User: The target is a DUF2750 domain-containing protein from Gammaproteobacteria, possibly just one domain, and the binder is a nanobody.

Target: MKTDQPSDISDKKMEQNFKKNYQDFIENVLHTQKVWGLQCAEGWAVCESNDYKDKEVLLFWSDENKAKKLAIDEWADYQPMMIEIDVFIDSWLHGMDEDGIYVGVDWGTDLDGVEIEPVVLIDDLLDD

Starting nanobody: QVQLQESGGGLVQPGGSLRLSCAASGTSSRPIEMGWYRQAPGKERELVASILLGRIIKYAESVEGRFTISRDNVKNTLYLQMNSLKPEDTAMYYCRDFDSNSWGQGTQVTVSS

What is the site like?

Advisor: It is largely acidic, spanning target helix residues E15 to Q23 and V119 to D127, plus loops around D51 and D112 to E117. Numbering is sequential along each chain, without an antibody scheme. All structures and outcomes here are model predictions, so experiments might disagree.

User: Is L52I+K58E+Y59L, in CDR2, bad news for binding?

Advisor: No, predicted binding rises, and this becomes the working design. I52 keeps target K19 but leaves E15 and F18. E58 trades a salt bridge to target D8 for a like charge near E15, and position 59 stays uninvolved. These contacts don't explain the gain.

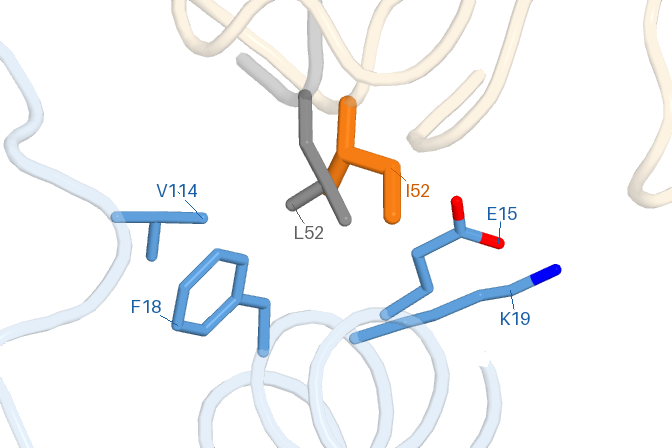
L52I by target E15, F18 and K19, with the old side chain gray, the new orange and target residues blue. Throughout, dashed lines are the polar contacts of just the one model drawn; only those that persist from model to model count as bonds in the text.

User: Would S28Y+L53F be preferred over the working design?

Advisor: Yes, it is predicted to bind better, and both substitutions stay. In CDR1, Y28 only grazes target D127, as serine does. F53 keeps leucine's hydrophobic patch, target Y22, V114 and I116, perhaps filling it better, though neither substitution is isolated.

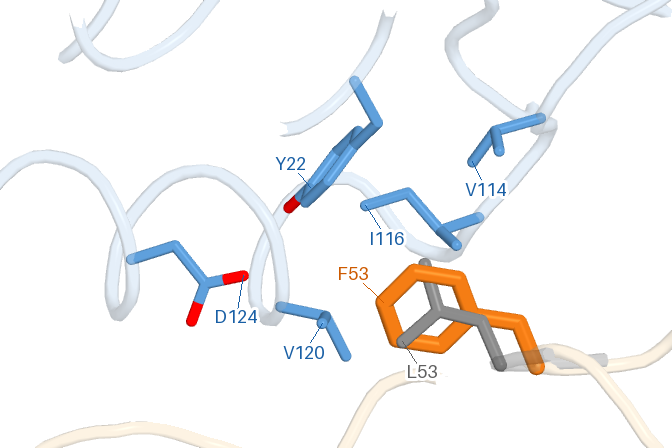
L53F by target Y22, V114 and I116.

User: Is R55E harmful or helpful to the complex?

Advisor: Very harmful, in the prediction. R55 in CDR2 forms salt bridges with target E15, D51 and D112 and hydrogen-bonds to G113's backbone. Glutamate reaches target F18 but puts negative charge beside D51 and D112, likely turning attraction into repulsion.

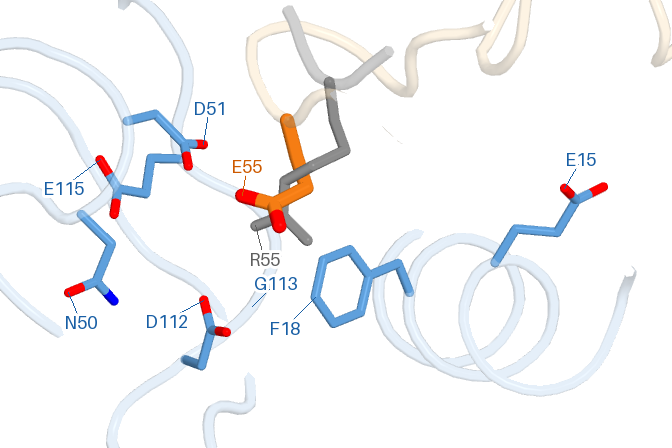
R55E by target E15, D51 and D112.

User: In which direction does R30G+F53L+D99R push binding?

Advisor: Sharply downward, as modelled, with no reliable placement. It removes R30's salt bridges to target D123 and D124, shrinks the side chain at 53, and replaces CDR3's acidic partner for target K19 with a positive charge. Their shares can't be separated.

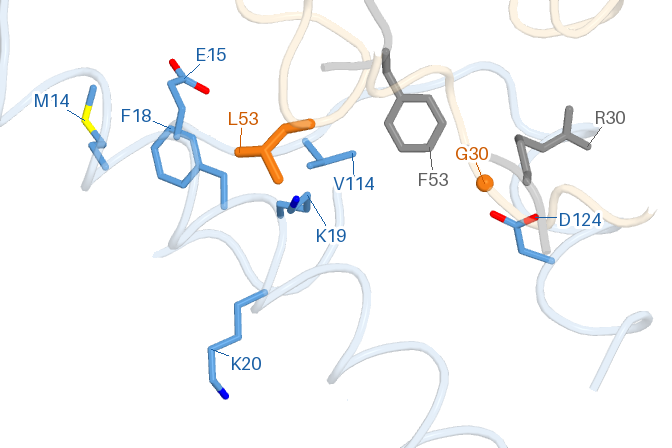
F53L and R30G overlaid on the earlier pose, with target K19, V114 and D124.

User: With I32H, should we expect improvement?

Advisor: No, expect a large decline. I32 in CDR1 rests against target K19, Y22 and Q23. Histidine keeps only Y22 and hydrogen-bonds to target D124, while the binder shifts and R30 loses its bridge to D124. A nonpolar side chain seems to seat this loop better.

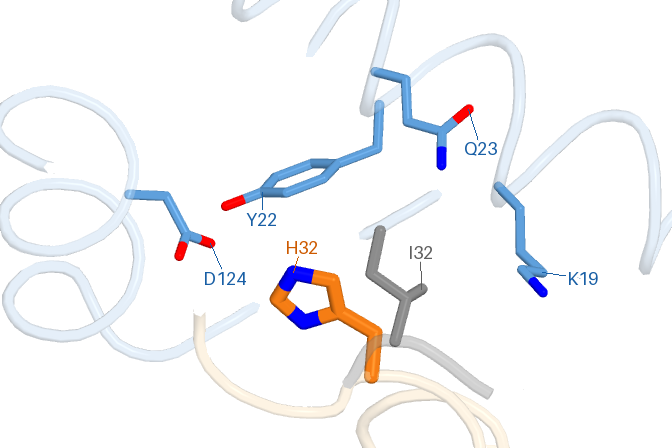
I32H by target K19, Y22, Q23 and D124.

User: Is the R55N variant worse at binding than the working design?

Advisor: Yes, it is predicted to be far worse, and its placement is uncertain. Short, neutral asparagine cannot reproduce arginine's salt bridges to target D51 and D112, so merely avoiding negative charge appears insufficient.

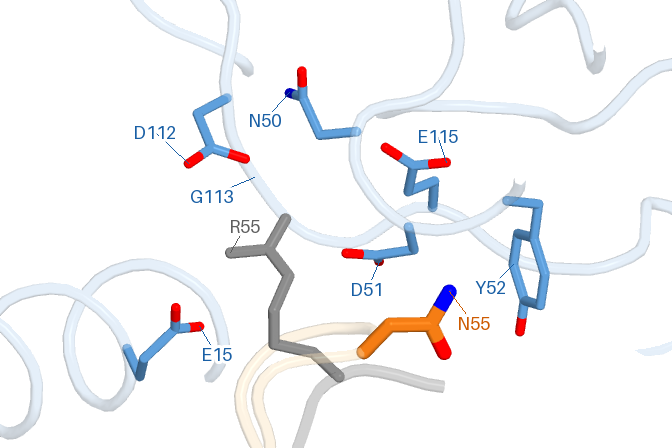
R55N overlaid on the earlier pose, with target D51 and D112.

User: Is F53R bad news?

Advisor: Yes, predicted binding suffers badly, and no dependable complex emerges. Although the site is acidic overall, F53 lies on target Y22, V114 and I116, where burying a charge is probably costly.

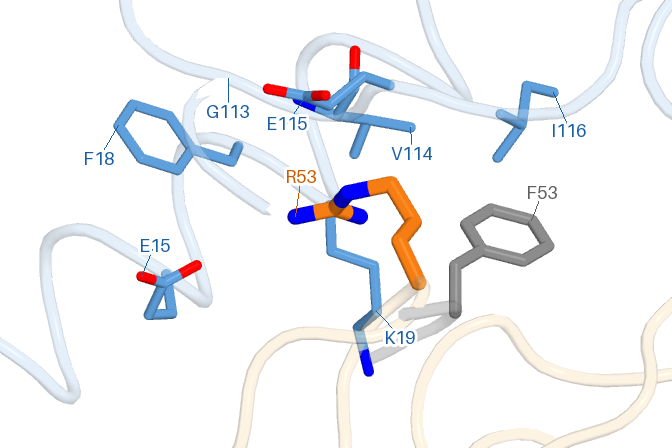
F53R overlaid on the earlier pose, with target V114 and I116.

User: Would R30G+E58R be preferred?

Advisor: No, the working design is predicted to bind far better, and the variant's position is unresolved. Glycine gives up R30's contacts with target V120, D123 and D124, while arginine reverses the charge that now pairs with target K12. Either could contribute.

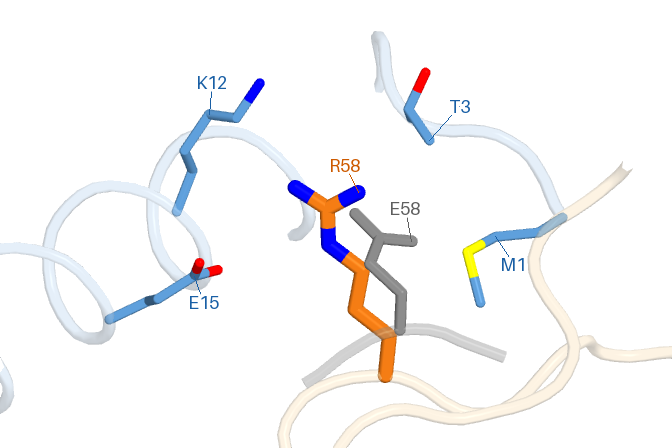
E58R by target K12 and E15.

User: Does D99N help or harm?

Advisor: It does great harm, by the prediction. Asparagine has a similar shape and still hydrogen-bonds to target K19, but the salt bridge goes, as do those from R55 to target E15 and E58 to target K12. The charge itself seems to matter.

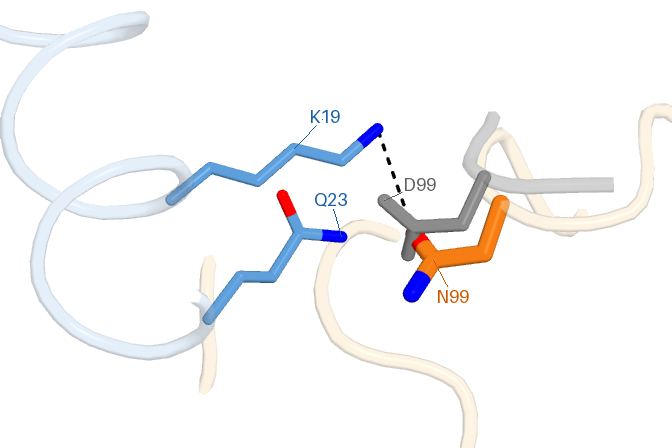
D99N by target K19 and Q23.

User: Which way does R30H push binding?

Advisor: Upward, as computed, so it joins the working design. Arginine's salt bridges go, but histidine lies against target V120 and D123, with a backbone hydrogen bond to D124, and Y28 settles against target D127. Close fit may count for more than charge here.

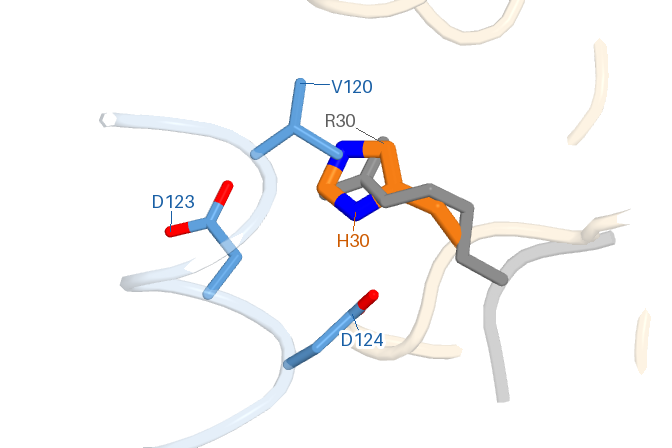
R30H by target V120, D123 and D124.

User: Should we expect H30R+F53K to improve the binder?

Advisor: No, expect a steep decline. The restored arginine only brushes target D123, D124 and D127. K53 keeps target Y22, V114 and I116 and bridges to D124, but loses V120. Charge on that patch may again be costly, though round ten suggests the reversion also hurts.

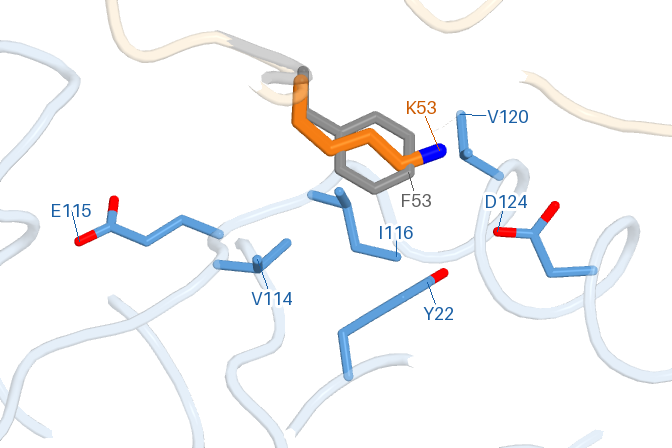
F53K by target Y22, V114, I116 and D124.

User: Is E33Q+I52A worse than the working design?

Advisor: Yes, predicted binding is weaker. In CDR1, Q33 exchanges a salt bridge with target K19 for a hydrogen bond to E15. The smaller A52 touches target F18 instead of E15 and K19. Losing hold of K19 is a plausible cause, with neither substitution isolated.

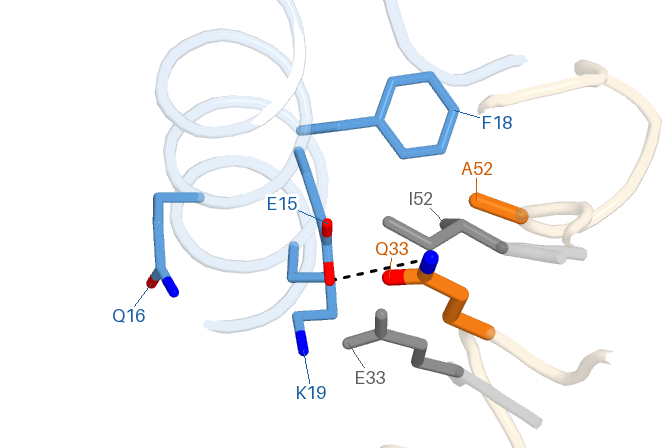
E33Q and I52A by target E15, F18 and K19.

User: Is R55K bad news for binding?

Advisor: No, predicted binding rises, and K55 is carried forward. Lysine loses the bridge to target E15 but keeps those to D51 and D112. It also nestles against target F18 and G113, hydrogen-bonding to the latter's backbone, and binder I57 gains F18. A slimmer cation apparently fits better.

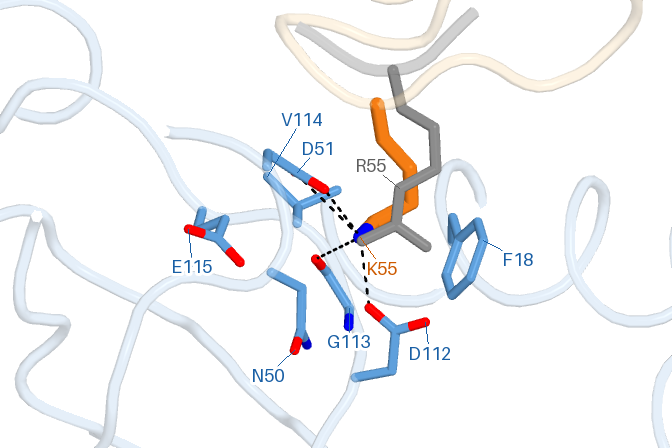
R55K by target F18, D51, D112 and G113.

User: Would H30G be preferred?

Advisor: No, the working design is predicted to bind better. H30 covers target V120 and D123 and now hydrogen-bonds to D123. Glycine, lacking a side chain, makes no lasting contact, which likely explains the loss.

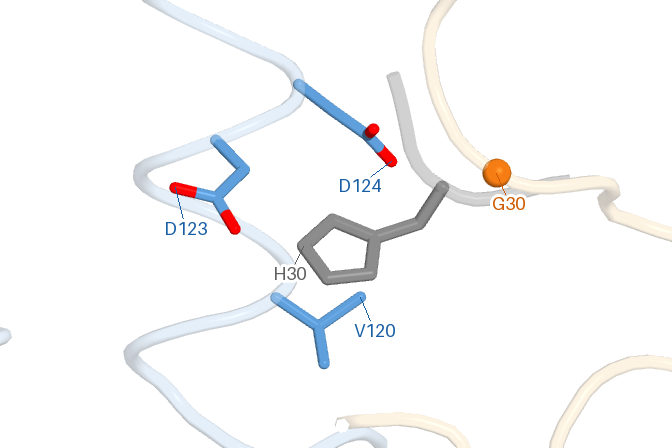
H30G by target V120, D123 and D124.

User: Is G54K helpful or harmful?

Advisor: Very harmful, as modelled. G54 in CDR2 makes a backbone hydrogen bond to target Y52. Lysine leans on that tyrosine without the bond, and I57 loses target F18. The loop may need glycine's small size or backbone freedom.

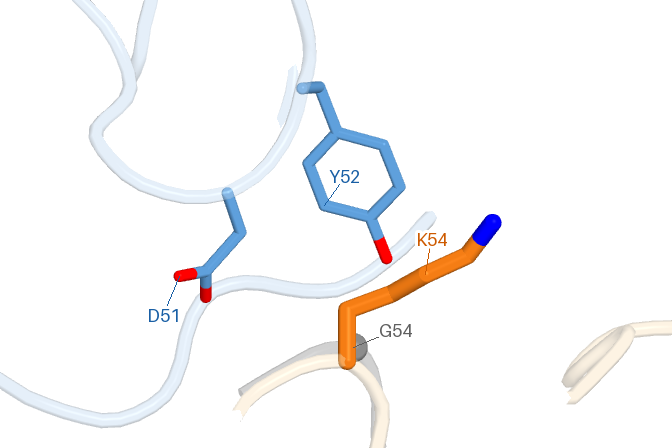
G54K by target D51 and Y52.

User: Where does F53H send binding?

Advisor: Far downward, in the prediction. Histidine keeps target V114 and I116 but loses Y22, and I57 again loses target F18. Since leucine reaches Y22 too, hydrophobicity probably matters more than having a ring.

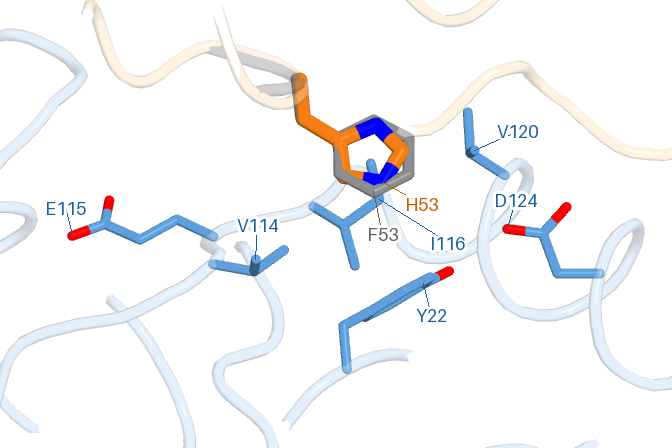
F53H by target Y22, V114 and I116.

User: Should we expect improvement from H30Y+I52E+K55H?

Advisor: No, expect a large decline, with no trustworthy arrangement. It enlarges the ring by target V120, places an acid where I52 touches target E15, and removes the lysine pairing with target D51 and D112. Any of these could be responsible.

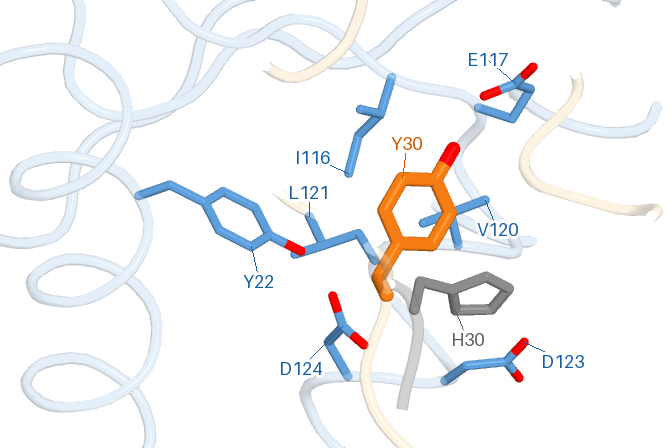
H30Y overlaid on the earlier pose, with target V120, D123 and D124.

User: Is K55Y worse than the working design?

Advisor: Yes, far worse by prediction, and the binder cannot be placed reliably. Tyrosine might suit target F18, but it is bulky and offers D51 and D112 no positive charge, likely the essential feature here.

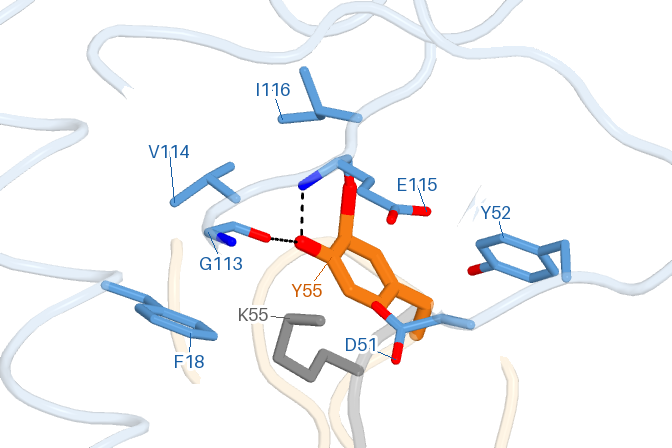
K55Y by target F18, D51 and G113.

User: Which design comes out best, and what does this target want?

Advisor: The best is the round thirteen design, carrying S28Y+R30H+L52I+L53F+R55K+K58E+Y59L. It is predicted to bind far better than the start, with a confidently modelled interface.

Final nanobody: QVQLQESGGGLVQPGGSLRLSCAASGTYSHPIEMGWYRQAPGKERELVASIIFGKIIELAESVEGRFTISRDNVKNTLYLQMNSLKPEDTAMYYCRDFDSNSWGQGTQVTVSS

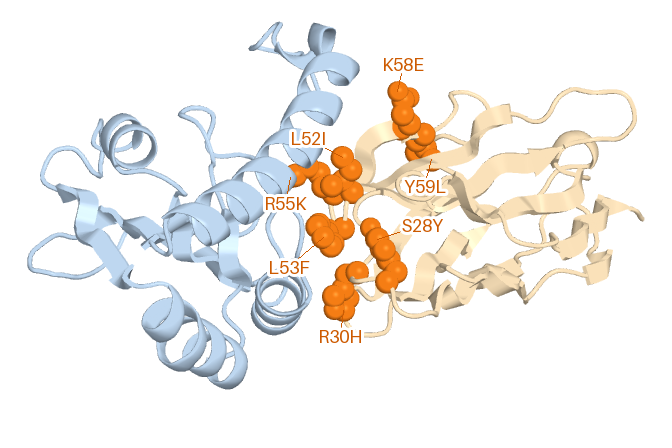
The final complex, with the target pale blue, the binder pale orange and side chains changed from the start as orange spheres.

The predictions favor a long, positive side chain at binder position 55, lysine over arginine, for target D51 and D112. Beside it, they favor glycine at 54, bonding to target Y52, and a hydrophobic residue such as phenylalanine at 53, on target Y22, V114 and I116.

Elsewhere, they favor histidine at binder 30 against target V120 and D123, isoleucine at 32 against target K19, Y22 and Q23, and aspartate at 99 to pair with K19. E33 also pairs with K19, but like positions 28, 52, 58 and 59, it is never changed alone, so its role is less certain.

They disfavor acidic or neutral residues at 55, charged or polar ones at 53, histidine at 32, lysine at 54, glycine at 30 and loss of the charge at 99. Although the site is acidic, added positive charge is no general route to better predicted binding: each side chain has to suit its own patch.